# Side-chain replacements in a nanobody against cytokinin riboside 5'-monophosphate phosphoribohydrolase

The nanobody covered a surface of cytokinin riboside 5'-monophosphate phosphoribohydrolase formed by helical residues, a short loop and a proline-rich tail ending near a lysine and a tryptophan. All structures and changes in binding described here came from computation, and none was checked by experiment.

Target sequence: MRRVCVFCGSSMGLSPVYAEAAAALGKLLAQRGIGLVYGGASVGTMGAVADAALAAGGEVIGVIPEALSSVEIAHGGLSELHVVADMHQRKAKMAALSDGFLALPGGAGTLEELFEVWTWAQLGLHGKPIGLVDVAGYYRGLVDFADHMVTEGFLGAGYRDLLLVDADVSALLDRFAEYEPPAPPKWS

Starting nanobody: EVQLVESGGGVVQPGGSLRLSCAASGSSIDLALMAWYRQAPGKQRELVALINMDLRTDSADSVKGRFTISRVNAKDTVYLQMNSLRPEDTALYYCYMLRADRGEPLEYWGQGTLVTVSS

Computed backbone of the complex, before any changes:
Amino acid sequence: MRRVCVFCGSSMGLSPVYAEAAAALGKLLAQRGIGLVYGGASVGTMGAVADAALAAGGEVIGVIPEALSSVEIAHGGLSELHVVADMHQRKAKMAALSDGFLALPGGAGTLEELFEVWTWAQLGLHGKPIGLVDVAGYYRGLVDFADHMVTEGFLGAGYRDLLLVDADVSALLDRFAEYEPPAPPKWS
Amino acid sequence: EVQLVESGGGVVQPGGSLRLSCAASGSSIDLALMAWYRQAPGKQRELVALINMDLRTDSADSVKGRFTISRVNAKDTVYLQMNSLRPEDTALYYCYMLRADRGEPLEYWGQGTLVTVSS
């Protein structure tokens, strides 16, 4: 496990627990010698995870679209910053640089990124692990709804199982290290 | 318009080798699952080998140890190295690309390149 992509928000949320979890994740990745790949911004929990990883001596790689570089306030202190043409290239580059994906609490943009990589895994496009960091129960409603999709027949149980969920990011990273991807659907 | 163009097919003796190439245009292969399929006369098209975004590969039991799929994303090109060829490997070989657009699978096929293994 060389690098992990982290999806997170441009805001801090209402509780200090979200920024604290972002900082803890950044520090933990650096302590484990795992590089951080993220959206490249200096604001919100994105900034918190990046700053904590850098402060702990970790590798931090940002990927930011040219059109959003000034709006998201591109981070000036990263190990690498990749400026790409659009959001499609941003997600492609982040995925290519990473061996796994984690989503911290965030808004609709965070969930869009999570669902895209989750859909890619369902199609067999990659076999990388995907984790949802359930800080203070933030994602309970989403997890319940994903289970509801399975119950109602809109999501196969095997595809639901591709999404790893834990409040303990250390436990998620341990599961990532042991992860065995399923056979691609096209083969069967 | 996405296009896949195969090359490298031909006639070879049993035990010989060939390297097939598939060049993609109109789309990057970076976020795609790439594969080779083959179809012998009178038979159904079958999956030969695949390679995903993270370079994980798999191949049909009939070609394991003899065929190797690889990709060079910078060239948008996928290869099939075929060694120890047998007469039963004679087929039209197709390049295949699977990618996603907003959660929907998009499939693309090449025209095929003919491989004939005969003495």
């Amino acid at each position: 496990m060389r690098r992990v992509c982290v999806f997170c928000g441009s805001s801090m949320g209402l509780s200090p627990v979200y920024a604290e979890a972002a900082a803890a994740l950044g520090k933990l990745l650096a302590q484990r010698g795992i590089g951080l790949v993220y959206g490249g911004a200096s604001v919100g929990t994105m900034g918190a995870v990046a700053d904590a990883a850098l402060a702990a001596g970790g590798e931090v790689i940002g990927v930011i679209p040219e059109a959003l570089s000034s709006v998201e306030i591109a981070h000036g202190g990263l190990s690498e910053l990749h400026v790409v043409a659009d959001m499609h290239q941003r997600k492609a580059k982040m995925a290519a640089l990473s061996d796994g994906f984690l989503a911290l609490p965030g808004g609709a943009g965070t969930l869009e990124e999570l669902f895209e990589v989750w859909t890619w895994a369902q199609l067999g496009l990659h076999g990388k692990p995907i984790g949802l960091v359930d800080v203070a129960g933030y994602y309970r409603g989403l997890v319940d709804f994903a289970d509801h999709m399975v119950t109602e027949g809109f999501l196969g149980a095997g595809y639901r199982d591709l999404l790893l969920v834990d409040a303990d990011v250390s436990a998620l990273l341990d599961r990532f290290a042991e992860y065995e991807p399923p056979a691609p659907p096209k083969w069967s | 318009e996405v296009q896949l163009v195969e090359s490298g097919g031909g006639v070879v003796q049993p035990g010989g080798s060939l390297r097939l190439s598939c060049a993609a245009s109109g789309s990057s292969i970076d976020l795609a699952l790439m594969a080779w399929y083959r179809q012998a006369p009178g038979k159904q098209r079958e999956l030969v080998a695949l390679i995903n975004m993270d370079l994980r590969t798999d191949s049909a039991d009939s070609v394991k140890g003899r065929f190797t799929i690889s990709r060079v994303n910078a060239k948008d090109t996928v290869y099939l190295q075929m060694n120890s060829l047998r007469p039963e490997d004679t087929a039209l070989y197709y390049c295949y690309m699977l990618r996603a657009d907003r959660g929907e699978p998009l499939e693309y096929w090449g025209q095929g390149t003919l491989v004939t293994v005969s003495s």

Both chains are numbered sequentially, without an antibody numbering scheme. Initially, the nanobody's CDR1 met target helix residues A92 and W120, its CDR2 reached the L125–K128 loop and the tail, and its CDR3 engaged target L125 and K186. Each mutant was compared with the parent sequence, meaning the best design at that point.

## L55D + D58L

This pair of CDR2 replacements was predicted to improve binding and became the parent sequence. Position 55 made no lasting contact as either residue. D58 had only grazed target W187, whereas L58 packed against A183, P184 and W187. Placing leucine against these nonpolar groups was the likelier source of the gain, although the replacements were not tested separately.

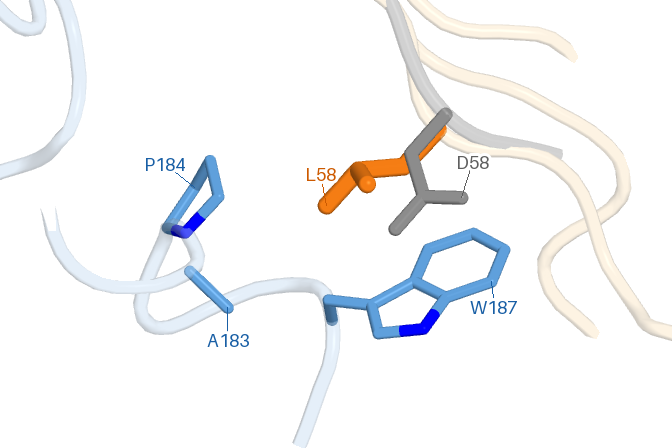
D58L beside target A183, P184 and W187, with the old side chain gray, the new one orange and target residues blue. These views use one predicted model apiece and draw its polar contacts as dashes; the description keeps to bonds found in a majority of the models.

## L50Y + G103Y

The mutant with tyrosines at CDR2 position 50 and CDR3 position 103 ranked lower and was discarded. L50 had packed against target P184 and W187, but Y50 kept only W187, and binder L58 lost A183 and P184. Position 103 exchanged a marginal contact with target T119 for one with E112. Crowding at the tail was plausible, but either tyrosine could have been responsible.

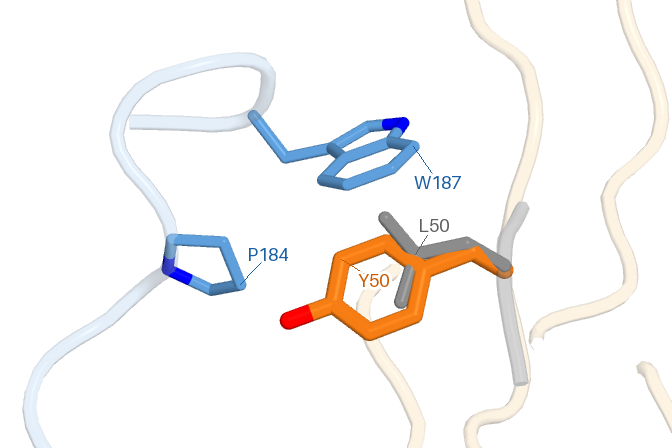
L50Y with target P184 and W187.

## L50S

Serine at position 50 was predicted to improve binding and was carried forward. It gave up leucine's contact with target P184 but still packed against W187 and now hydrogen-bonded to it. Framework residue L47 also reached target K186. A small polar side chain may have let the tail settle closer while giving the tryptophan a bonding partner.

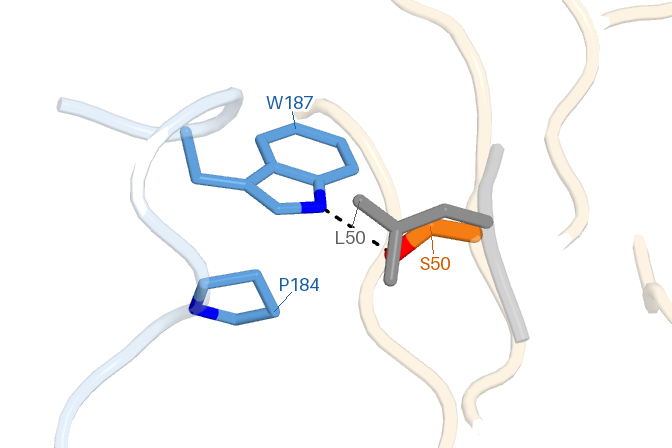
L50S with target P184 and W187.

## S50Q

With glutamine at the same position, the mutant ranked far lower, so serine stayed. Q50 lost both the hydrogen bond and the packing with target W187 and merely brushed P184. Binder L33 and L47 lost target P184 and K186, respectively. Polarity alone was evidently insufficient, and the longer side chain probably could not reproduce serine's geometry.

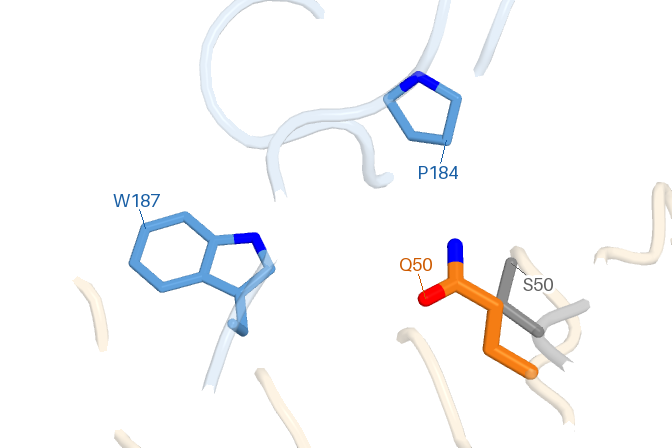
S50Q with target P184 and W187.

## L31V

The CDR1 replacement L31V ranked higher and entered the parent sequence. Like leucine, valine packed against target A92 and W120. The differences lay nearby: binder L33 gained target K186, and binder M53 gained A95 while ceasing to pack against W120 and L125. The shorter hydrophobic side chain may have allowed the nanobody to reseat itself.

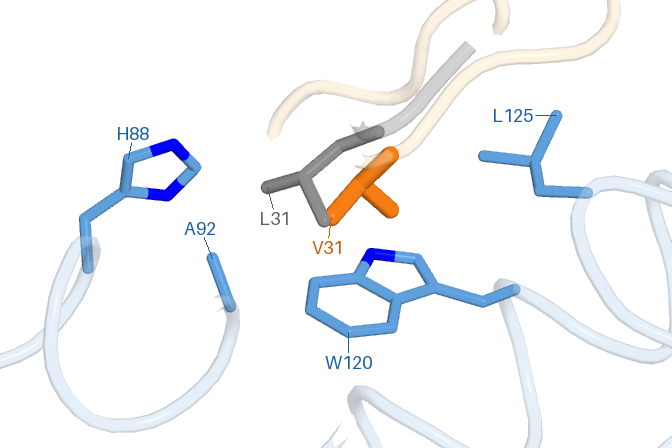
L31V among target H88, A92, W120 and L125.

## Y96R

Y96R, in CDR3, was predicted to impair binding severely and was rejected. Tyrosine had packed against target K186 and hydrogen-bonded to it. Arginine lay against W187 instead, and binder L33 and L47 also lost K186. A positive charge would be expected to repel this lysine, which may have displaced the tail.

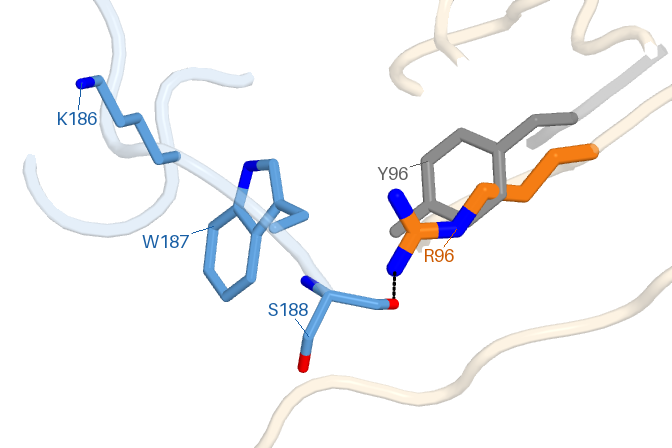
Y96R with target K186, W187 and S188.

## D54E

D54E, in CDR2, left the ranking essentially unchanged, and aspartate was retained. Glutamate preserved the packing against target H126 and K128 and the hydrogen bond to the G127 backbone, but not the salt bridge to K128. That bridge therefore seemed dispensable when the other loop contacts survived.

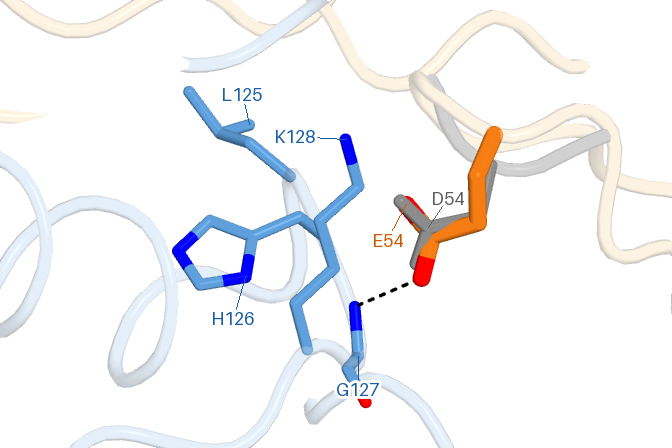
D54E beside target L125, H126, G127 and K128.

## L58S

Serine at position 58 ranked far below the parent sequence and was not kept. Leucine's packing against target A183, P184 and W187 shrank to a glancing contact with P184, and binder L33 and L47 lost contacts with the tail. Like the original aspartate, serine probably offered too little nonpolar surface.

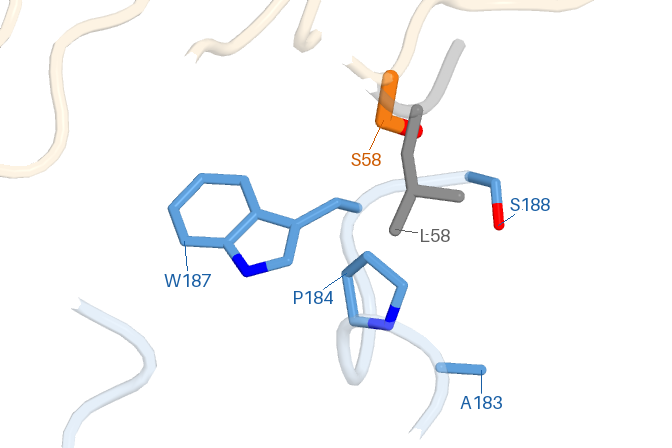
L58S with target A183, P184, W187 and S188.

## S59F + R99N

Combining S59F in CDR2 with R99N in CDR3 was predicted to impair binding, and neither was adopted. Position 59 grazed target W187 before and after, while N99 lost arginine's faint contact with L125. Binder L33 and L58 lost tail contacts, although binder A100 gained target W120. The marginal contacts at the replaced positions did not explain the decline.

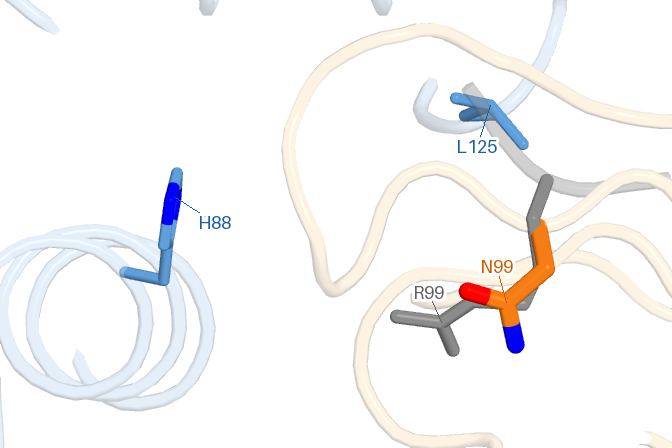
R99N with target H88 and L125.

## M53I + S59Y

This CDR2 double mutant ranked much lower and was set aside. I53 kept the backbone hydrogen bond to target L125 and packed against that residue, but lost methionine's contacts with A95 and H126. Binder V31 also parted from target A92 and W120. Y59, like serine, scarcely met W187. Isoleucine's shorter, branched side chain may have fitted poorly, though its effect could not be separated from the tyrosine's.

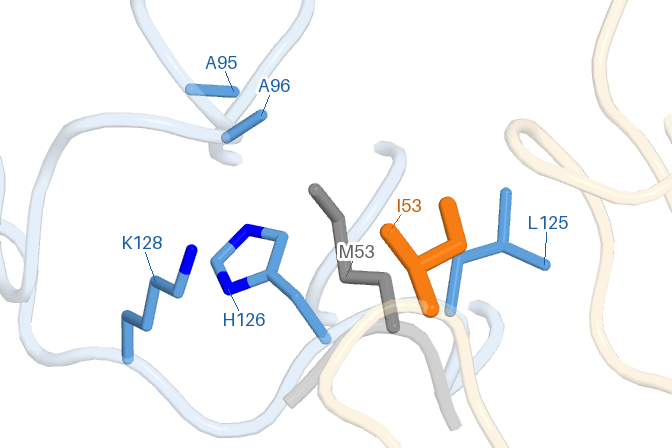
M53I among target A95, A96, L125, H126 and K128.

## S59A

Alanine at position 59 made no appreciable difference to predicted binding, and the parent sequence stood. Both residues lay at the fringe of target W187, and no other contact changed. The serine hydroxyl apparently contributed little.

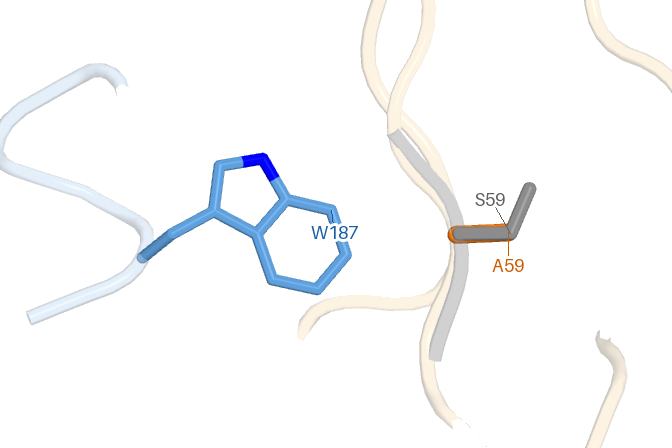
S59A with target W187.

## L58F

L58F was predicted to impair binding greatly, so leucine remained. Phenylalanine held none of leucine's contacts with target A183, P184 and W187, and binder L33 and L47 again lost tail contacts. Together with the aspartate and serine results, this suggested that the site required a nonpolar side chain of suitable size and shape, which the rigid ring did not supply.

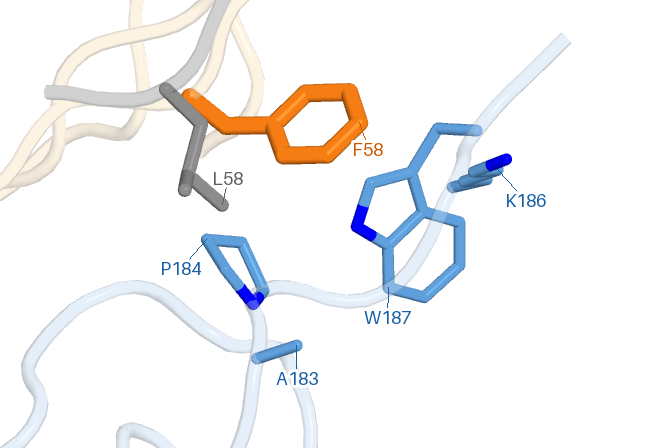
L58F with target A183, P184, K186 and W187.

## D54I + G103E

The mutant carrying D54I + G103E ranked far lower and was dropped. Its complex could not be modelled reliably, so its contacts were unknown. Isoleucine cannot make aspartate's side-chain bonds to target G127 and K128, while glutamate added bulk and charge where glycine had skirted target T119 and L123. Either change might have disrupted the fit.

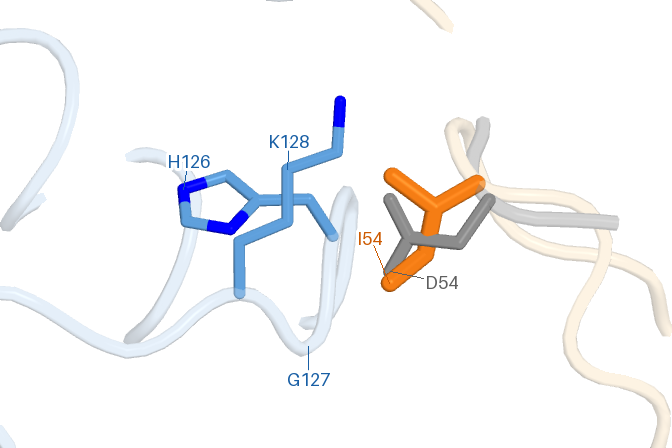
D54I, superimposed on the parent's pose, with target H126, G127 and K128.

## R56W + S59I

These CDR2 replacements were together predicted to impair binding markedly and were not retained. W56 kept arginine's packing against target P181 and added P184, while I59 lost the faint contact with W187. Binder L33 and L47, however, lost tail contacts. The added ring contact was not enough, and the cost could not be assigned to either replacement.

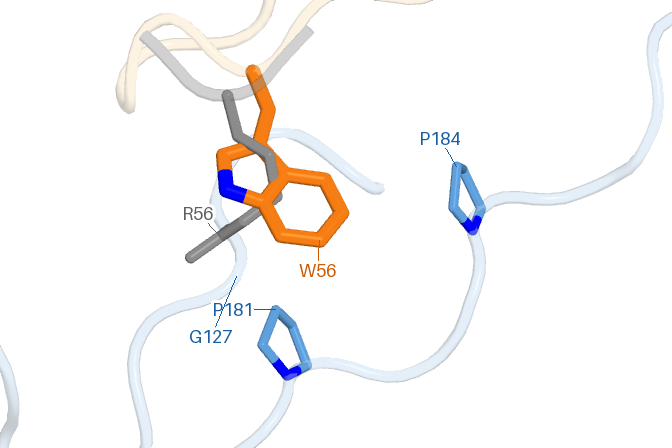
R56W with target G127, P181 and P184.

## L98F

Phenylalanine at CDR3 position 98 ranked far lower and was rejected. Leucine had packed against target L125, but no reliable binding arrangement emerged for the mutant. The ring may have been too bulky for a space suited to leucine, although no modelled contacts were available to support this.

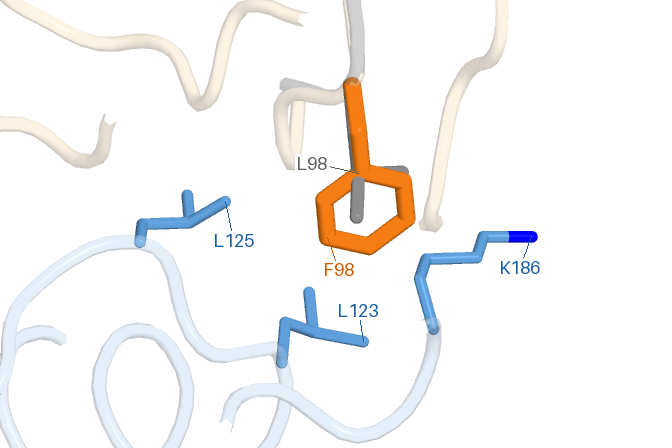
L98F, superimposed on the parent's pose, with target L123, L125 and K186.

## R56L

A large impairment of binding was predicted for R56L, and arginine was kept. R56 had packed against target P181, whereas leucine only brushed P184, and binder L33 lost target K186. Arginine's reach or polar tip may have mattered, but these modest contact changes did not fully account for the size of the drop.

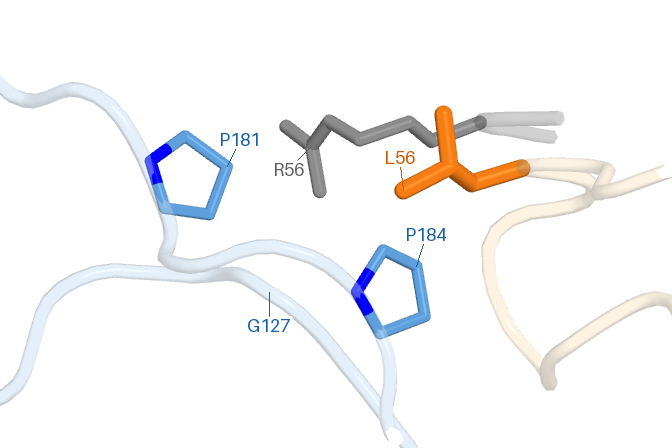
R56L with target G127, P181 and P184.

## L98R

L98R ranked lower than the parent sequence and was not adopted. Arginine kept the contact with target L125, packed against L123 and hydrogen-bonded to its backbone. Meanwhile, binder L33 lost target K186, and binder L47 lost both K186 and W187. As with phenylalanine, a larger side chain seemed poorly accommodated, and its positive charge may also have disturbed the lysine.

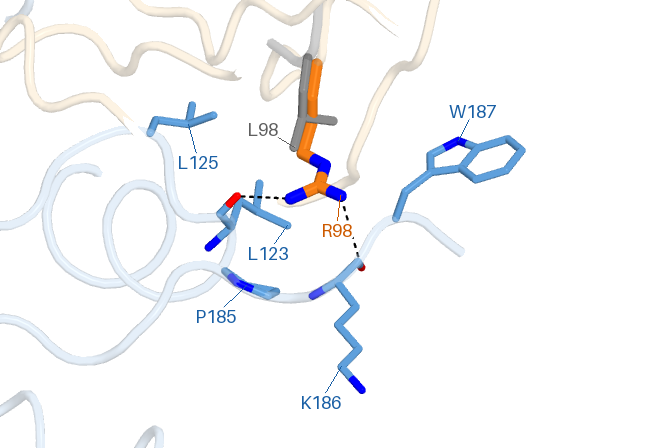
L98R with target L123, L125, P185, K186 and W187.

## The resulting design and the target's preferences

The best design carried L31V + L50S + L55D + D58L. It ranked far higher than the starting nanobody, and its interface was predicted with confidence.

Final nanobody: EVQLVESGGGVVQPGGSLRLSCAASGSSIDVALMAWYRQAPGKQRELVASINMDDRTLSADSVKGRFTISRVNAKDTVYLQMNSLRPEDTALYYCYMLRADRGEPLEYWGQGTLVTVSS

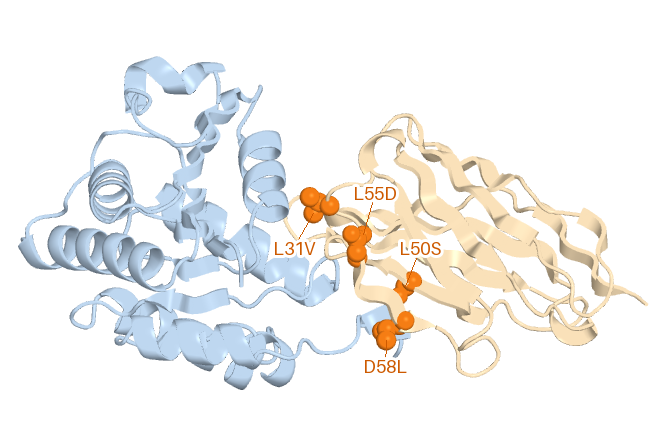
The final complex, with the target pale blue, the nanobody pale orange and side chains differing from the start as orange spheres.

The predictions favored a close fit around the target's tail. This meant leucine at binder position 58 against A183, P184 and W187, a small hydrogen-bonding serine at 50 beside W187, and arginine at 56 against P181. Target K186 was held by binder Y96 and the acidic E107, with L33 and L47 packing alongside. Of these residues, only Y96 was varied.

On the target's helices and loop, the predictions favored a compact valine at binder position 31 against A92 and W120, either acidic residue at 54 beside H126–K128, and leucine at 98 against L125. Binder M53 linked the helix and loop but was never replaced alone.

The changes to avoid, by these predictions, were glutamine at binder position 50, small polar or aromatic residues at 58, leucine at 56, arginine at 96 and larger side chains at 98. Position 59 tolerated alanine, while bulkier residues there appeared only in lower-ranking pairs. Across the series, new contacts often failed to help when the existing hold on target P184, K186 and W187 loosened.